User: The target is the ribonuclease P protein component from Bacteroidota.

Target sequence: MATFRKHEILRGKRSVSRLFENGKTVSRHPLKLVWVSCDGQGHLSPARVLISVPRKTFRKAHDRNLIKRRIREAYRQLKTSFYEELEKHTLCIDIGLIYTGKEIATYHEISQQIDKLLAMVVRHAEKGT

Starting nanobody, numbered sequentially: EVQLVESGGGLVQAGGSLRLSCAASGFTVRLNDMTWYRQAPGKEREWVAAIYTDGGTDYADSVKGRFTISRDNSKNTVYLQMNSLKPEDTAVYYCNVRIMRGITDIDDYWGQGTQVTVSS

All structures here are computed rather than measured, as is every verdict on whether a mutation strengthens, weakens or preserves binding.

The first candidate has valine in place of the binder's Arg101, a CDR3 residue that only grazes the target's Phe20. What happens?

Expert: Computed binding goes down sharply, and no reliable pose emerges. So faint a contact doesn't explain the loss, though a β-branched valine might change the shape of the loop. The starting design remains the template.

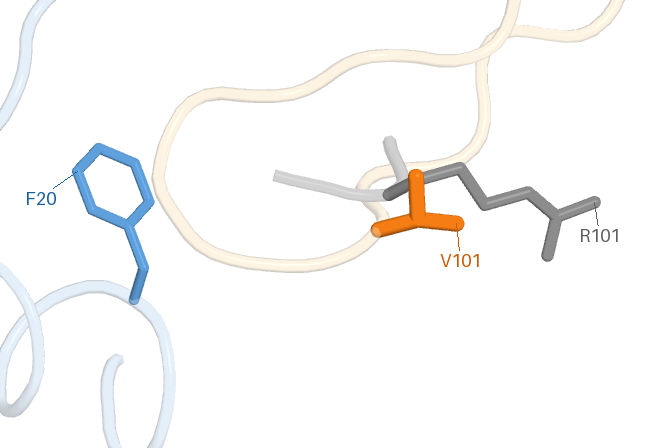
Valine in place of Arg101 beside the target's Phe20, with the old side chain gray, the new one orange and target residues blue. Here and below, any dashes link polar atoms that lie close in one sampled model; the text goes by what most predictions agree on, which may be fewer bonds.

User: What about phenylalanine in place of Gly56 in CDR2, with tyrosine in place of Ile103 in CDR3? The glycine brushes the target's Arg28, and the isoleucine rests against its Val16, Phe20, Leu50 and Ile98.

Expert: This candidate is predicted to bind more weakly, so the template stands. Phe56 lies against Arg28. Tyr103 gains a backbone hydrogen bond to the target's Ser52 but leaves Ile98, and the binder's Tyr37 loses its hydrogen bond to the backbone of the target's Lys102. Tyrosine may fit the hydrophobic patch less well, but either mutation could be responsible.

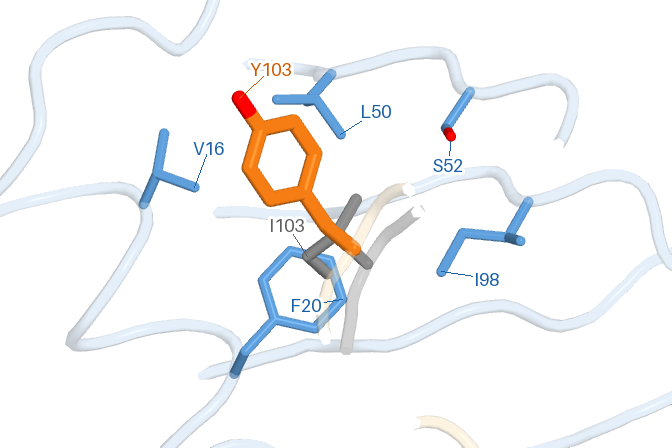
Tyrosine in place of Ile103, with the target's Val16, Phe20, Leu50, Ser52 and Ile98.

User: And aspartate in place of Thr104, a CDR3 residue that just reaches the target's Ser52?

Expert: Computed binding goes up, and Asp104 enters the template. It forms a hydrogen bond with Ser52, while the binder's Arg98 gains one to the backbone of the target's Gly101. A carboxylate is a good acceptor for a serine hydroxyl, and it probably helps settle the loop.

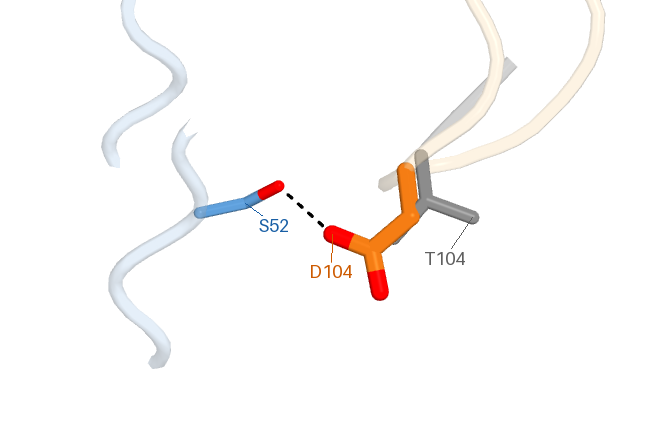
Aspartate in place of Thr104, next to the target's Ser52.

User: Asp107, also in CDR3, forms a salt bridge with the target's Lys56. How does tyrosine do in its place?

Expert: It underperforms the template in silico by a wide margin and is dropped. Tyr107 hardly meets Lys56. Elsewhere the binder's Tyr52 stops packing against the target's His29, and the hydrogen bonds from Arg98 to the target's Gly101 and from Ile103's backbone to its Ser52 disappear. The charge pair may be holding the loop in position.

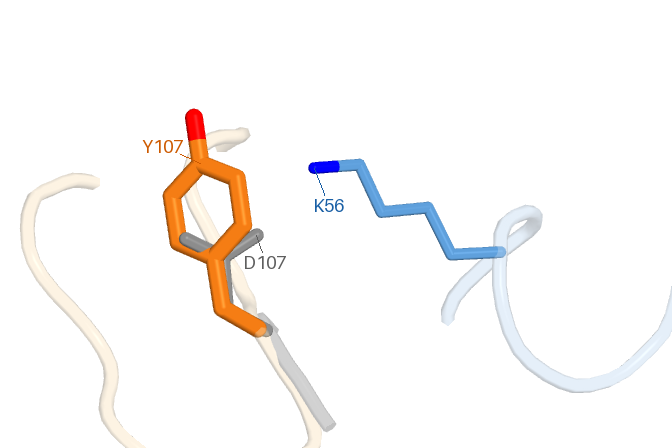
Tyrosine in place of Asp107, near the target's Lys56.

User: Suppose it is isoleucine in place of Asp107, facing the same lysine?

Expert: That is also predicted to bind much more weakly. Ile107 only skims Lys56, and the same contacts vanish elsewhere. The binder's Ile106 gains a backbone hydrogen bond to Lys56, but its Arg98 now sits near the target's Lys102, positive against positive. Since a ring and an aliphatic side chain fare alike, the missing charge is the likely cause. Asp107 stays.

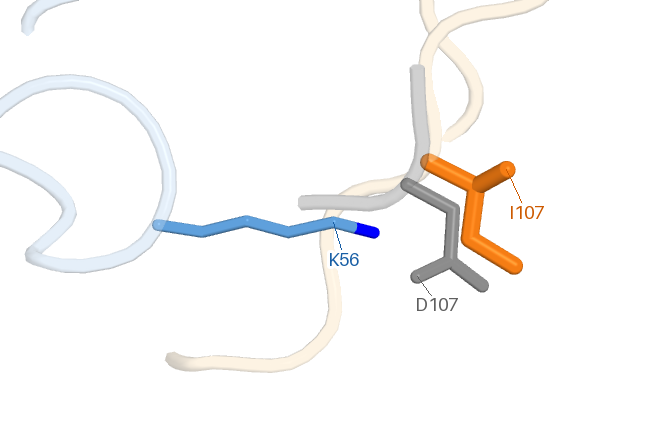
Isoleucine in place of Asp107, near the target's Lys56.

User: Next is leucine in place of Asp33 in CDR1, with glycine in place of Asp104. Asp33 has a hydrogen bond to the target's Ser27 and a salt bridge to its Lys32, and Asp104 bonds to its Ser52.

Expert: Computed binding falls steeply, and neither mutation is kept. The nanobody docks differently, with Leu33 against the target's Glu73 and Tyr107, and the backbone of Gly104 bonded to its Asp115. Removing both carboxylates probably leaves the original site poorly anchored, though their shares can't be separated.

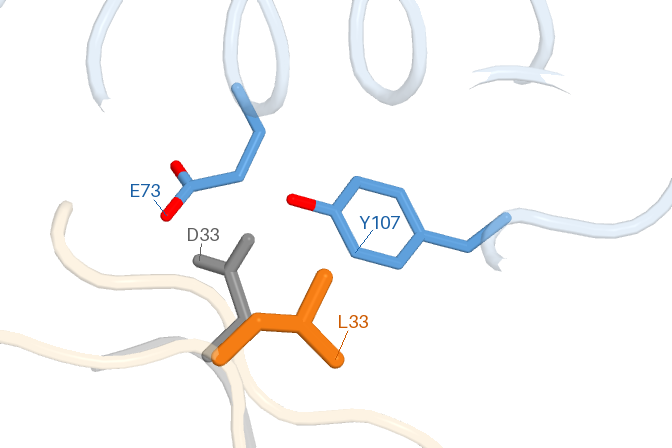
Leucine in place of Asp33, with the target's Glu73 and Tyr107 and the template laid over the candidate's pose.

User: What of tyrosine in place of Met100 and threonine in place of Ile103? In the current template, these CDR3 residues touch the target's Lys32 and Ile98, and its Phe20 and Leu50, respectively. Ile103's backbone also bonds to its Ser52.

Expert: The pair underperforms heavily in silico and is set aside. Tyr100 keeps the methionine's partners and adds the target's Thr100, whereas Thr103 holds Phe20 and Ser52 but loses Leu50. The binder also gives up Tyr52's packing on His29, Arg98's bond to Gly101 and Asp105's salt bridge to Lys56. Threonine may be too small and polar for this patch, or the rigid tyrosine may displace the loop.

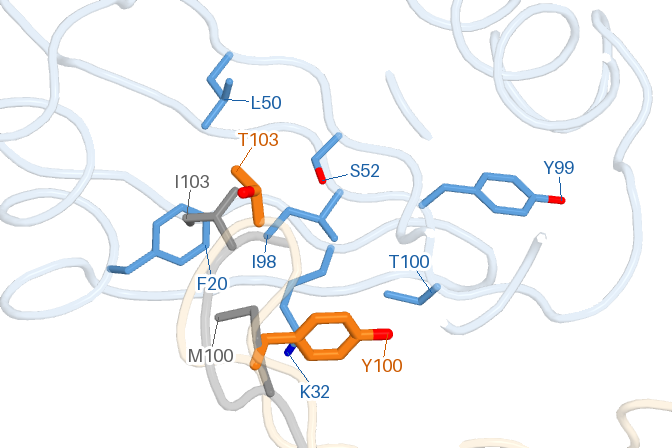
Threonine in place of Ile103 and tyrosine in place of Met100, with the target's Phe20, Lys32, Leu50, Ser52, Ile98, Tyr99 and Thr100.

User: How about asparagine in place of both Asp33 and CDR3's Asp105? The former engages the target's Ser27 and Lys32, and the latter pairs with its Lys56.

Expert: Predicted binding is far weaker, with no dependable pose, so both aspartates stay. Asparagine preserves the size but not the charge, which plausibly matters on this lysine-rich surface. Either site could account for the drop.

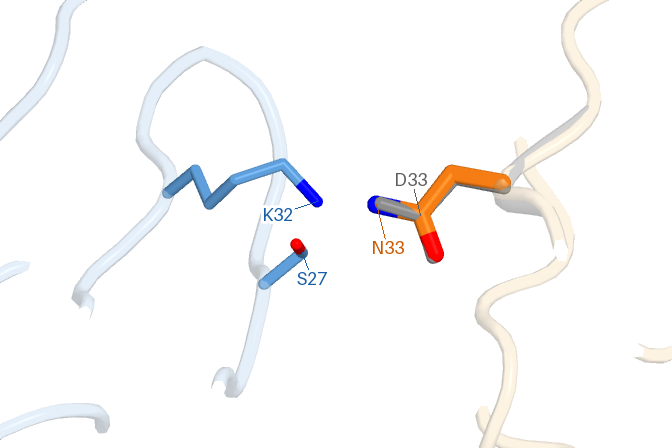
Asparagine in place of Asp33, overlaid on the template's pose, with the target's Ser27 and Lys32.

User: Then take glutamate in place of Asp33, with glycine in place of Asp104. The affected contacts are with the target's Ser27, Lys32 and Ser52.

Expert: Computed binding goes down a long way, and the complex can't be modelled with confidence. Glutamate may be too long to satisfy Ser27 and Lys32 together. However, Gly104 also accompanied the leucine at position 33 and could be the problem in both candidates. The template is unchanged.

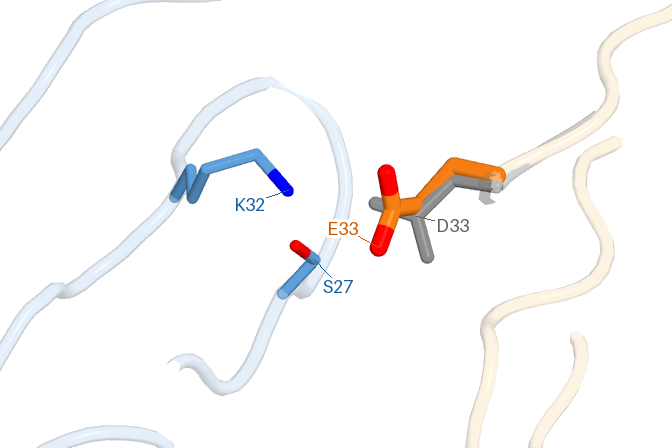
Glutamate in place of Asp33, overlaid on the template's pose, with the target's Ser27 and Lys32.

User: In CDR2, what about isoleucine in place of Ala50 and phenylalanine in place of Tyr52? Ala50 lightly touches the target's His29. Tyr52 lies along its Ser27, Arg28 and His29, and bonds to the His29 backbone.

Expert: This candidate does far worse in silico, yields no trustworthy pose and is discarded. Phenylalanine lacks the hydroxyl for that hydrogen bond, and isoleucine may crowd His29. Either or both could be at work.

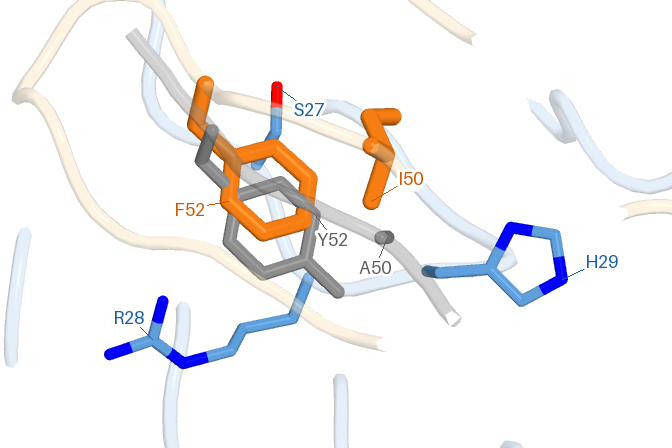
Phenylalanine in place of Tyr52 and isoleucine in place of Ala50, with the target's Ser27, Arg28 and His29.

User: And aspartate in place of Tyr52, together with glutamine in place of Asp107? That involves the target's Ser27 to His29 stretch and the salt bridge to its Lys56.

Expert: It is predicted to bind far more weakly, and its placement is uncertain. Losing the charge at 107 might be enough, judging by the earlier substitutions there, and aspartate also offers little of the ring's packing surface. Neither is carried forward.

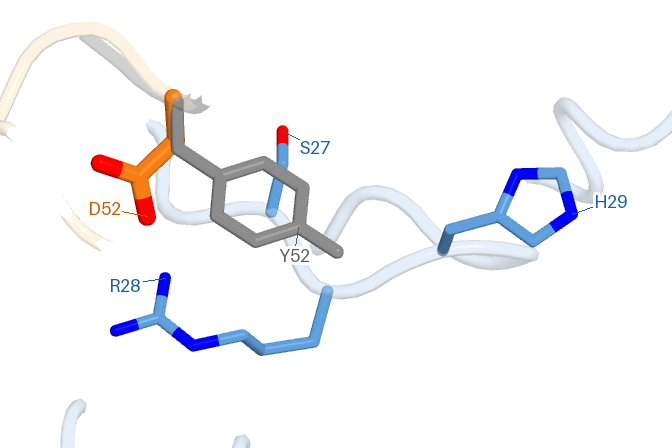
Aspartate in place of Tyr52, overlaid on the template's pose, with the target's Ser27, Arg28 and His29.

User: Consider aspartate in place of Gly102 and glutamate in place of Asp105, both in CDR3. The glycine has no consistent target contact, and Asp105 pairs with the target's Lys56.

Expert: Computed binding drops sharply, leaving no convincing pose, and the template holds. The old contacts don't explain this, since glutamate could still pair with a lysine. A new charge near the hydrophobic patch, or a reshaped loop, might be responsible.

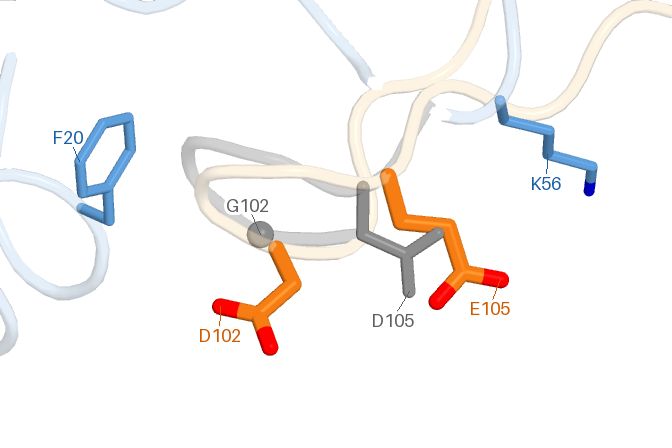
Glutamate in place of Asp105 and aspartate in place of Gly102, with the target's Phe20 and Lys56.

User: What about threonine in place of Asp58 in CDR2, with phenylalanine in place of Arg98 in CDR3? Asp58 hydrogen-bonds to the target's Gln113. Arg98 rests on its Thr100 and bonds to Thr57 and the backbones of Thr100 and Gly101.

Expert: Computed binding goes up substantially, and both mutations join the template. Phe98 packs against the target's Lys32, Pro54 and Thr100, while Thr58 merely brushes Arg28. The binder's Ile106 gains a backbone hydrogen bond to Lys56. The gain comes despite losing Tyr52's packing on His29, Ile103's backbone bond to Ser52 and Asp105's salt bridge. A neutral ring plausibly suits a spot flanked by lysines better than arginine does, but neither mutation is tested alone.

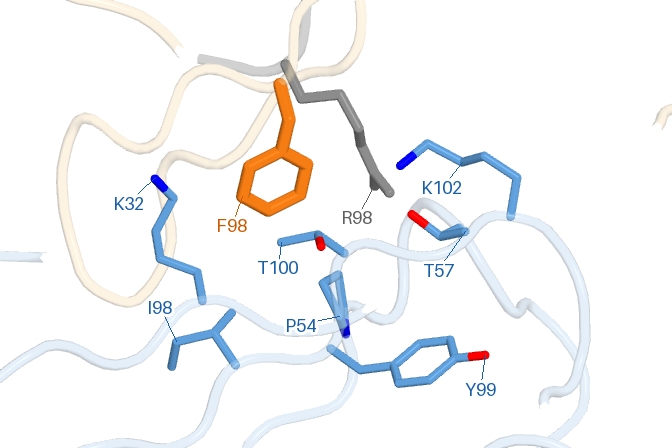
Phenylalanine in place of Arg98, with the target's Lys32, Pro54, Thr57, Ile98, Tyr99, Thr100 and Lys102.

User: Next comes glutamine in place of Tyr52, with aspartate in place of Ile103. Tyr52 now covers the target's Ser27 and Arg28 and still bonds to the His29 backbone, while Ile103 touches its Val16 and Phe20.

Expert: The candidate falls far short of the template in silico, with no well-defined pose, so it goes no further. Burying a carboxylate against hydrophobic residues is usually costly, and glutamine lacks tyrosine's flat face. Both may contribute.

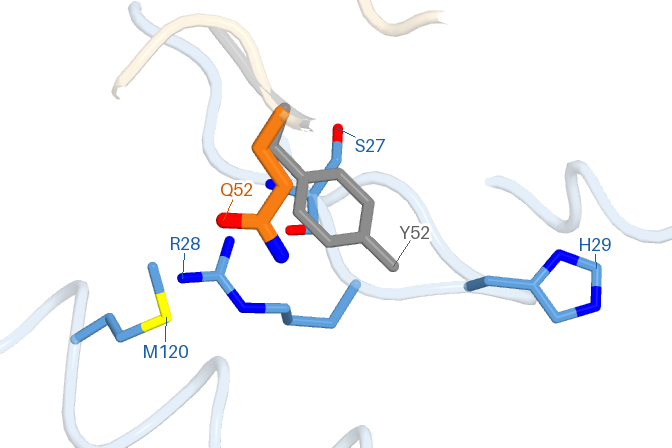
Glutamine in place of Tyr52, overlaid on the template's pose, with the target's Ser27, Arg28, His29 and Met120.

User: What does threonine in place of Tyr52 do alone, opposite that same Ser27 to His29 stretch?

Expert: The nanobody is predicted to bind much more weakly and finds no reliable pose. This isolates Tyr52, which stays. Threonine has a hydroxyl but is probably too short to cover Ser27 and Arg28 while reaching the His29 backbone.

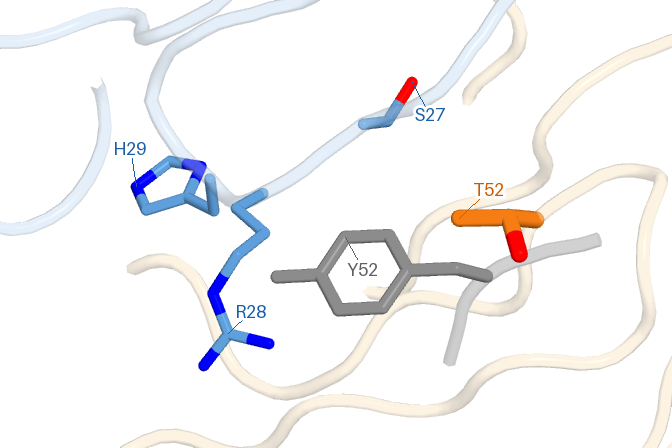
Threonine in place of Tyr52, with the target's Ser27, Arg28 and His29.

User: And isoleucine in place of Thr58, which makes only glancing contact with the target's Arg28?

Expert: Computed binding goes down steeply, with no credible pose, so Thr58 remains. Its slight contact doesn't account for that. Both aspartate and threonine are accommodated here, which suggests a preference for a small polar side chain.

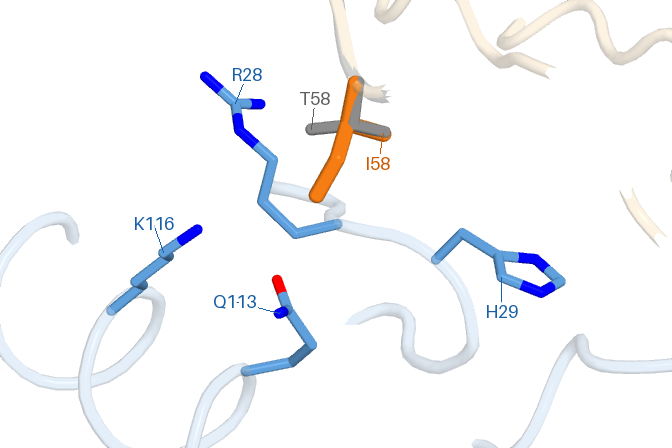
Isoleucine in place of Thr58, overlaid on the template's pose, with the target's Arg28, His29, Gln113 and Lys116.

User: How about serine in place of Gly102 and methionine in place of Ile106, both in CDR3? The glycine now grazes the target's Phe20. Ile106 sits against its Pro54 and makes a backbone hydrogen bond to its Lys56.

Expert: This pair outperforms the template in silico and is adopted. Ser102 still only grazes Phe20, while Met106 trades the isoleucine's contacts for packing on the target's Phe20 and Ile98. The binder's Met100 also reaches Val34, and its Ile103 reaches Leu50. A flexible methionine may help fill out the hydrophobic cluster, though serine could contribute by shaping the loop.

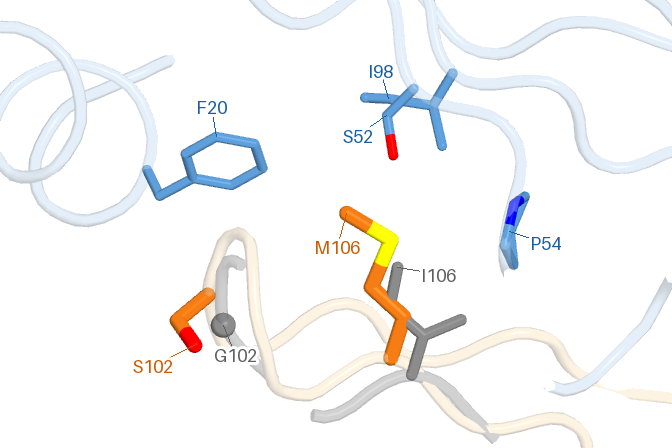
Methionine in place of Ile106 and serine in place of Gly102, with the target's Phe20, Ser52, Pro54 and Ile98.

User: What about glutamate in place of Asp107, the salt-bridge partner of the target's Lys56?

Expert: Computed binding is essentially unchanged, and the template keeps aspartate. Glu107 preserves the salt bridge, although the binder's Ile103 slips off the target's Leu50. Set beside the neutral replacements, this suggests that charge matters more here than length.

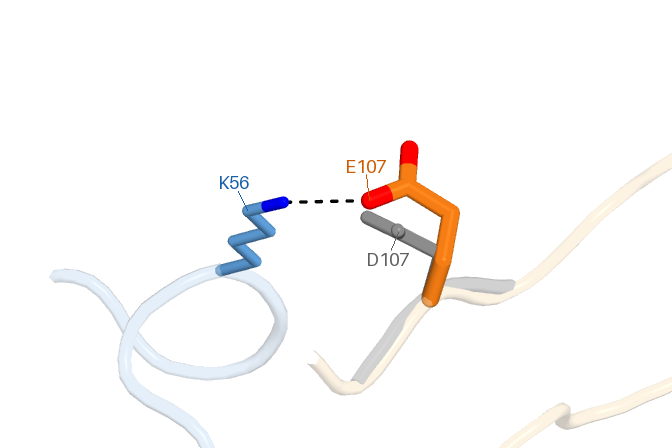
Glutamate in place of Asp107, near the target's Lys56.

User: Which design comes out best overall?

Expert: It is the template carrying Thr58, Phe98, Ser102, Asp104 and Met106. It is predicted to bind far more tightly than the starting nanobody, and its interface is modelled with confidence.

Final sequence: EVQLVESGGGLVQAGGSLRLSCAASGFTVRLNDMTWYRQAPGKEREWVAAIYTDGGTTYADSVKGRFTISRDNSKNTVYLQMNSLKPEDTAVYYCNVFIMRSIDDMDDYWGQGTQVTVSS

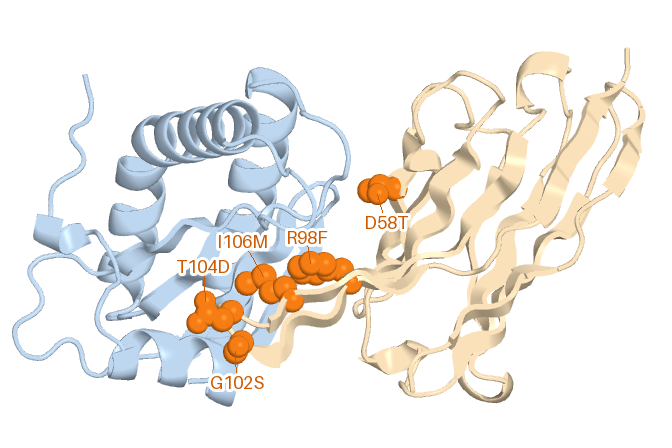
The whole final complex, with the target pale blue, the binder pale orange and side chains that differ from the start as orange spheres.

User: So what does this target want from a binder?

Expert: The predictions favor a hydrophobic CDR3 core bordered by acidic side chains. The binder's Phe98, Met100, Ile103 and Met106 together cover the target's Val16, Phe20, Val34, Leu50, Pro54 and Ile98. Around them, the binder's Asp33, Asp54, Asp107 and Asp108 pair with the target's Lys32, Arg28, Lys56 and Lys102, respectively. The charge at 107 has the clearest support, and either aspartate or glutamate serves. Aspartate is also favored at 104, though its hydrogen bond is not among the final design's contacts.

In CDR2, the predictions favor tyrosine at 52, along the target's Ser27 to His29, and a small polar residue at 58. From the framework, Trp47 meets the target's His29, and Tyr37 and Trp110 meet its Lys102.

They argue against neutral residues at 107, threonine at 52, isoleucine at 58 and valine at 101, the last two showing that a position can matter while hardly touching the target. Replacing Asp33 or putting a polar residue at 103 also looks unfavorable, though that evidence comes only from paired mutations.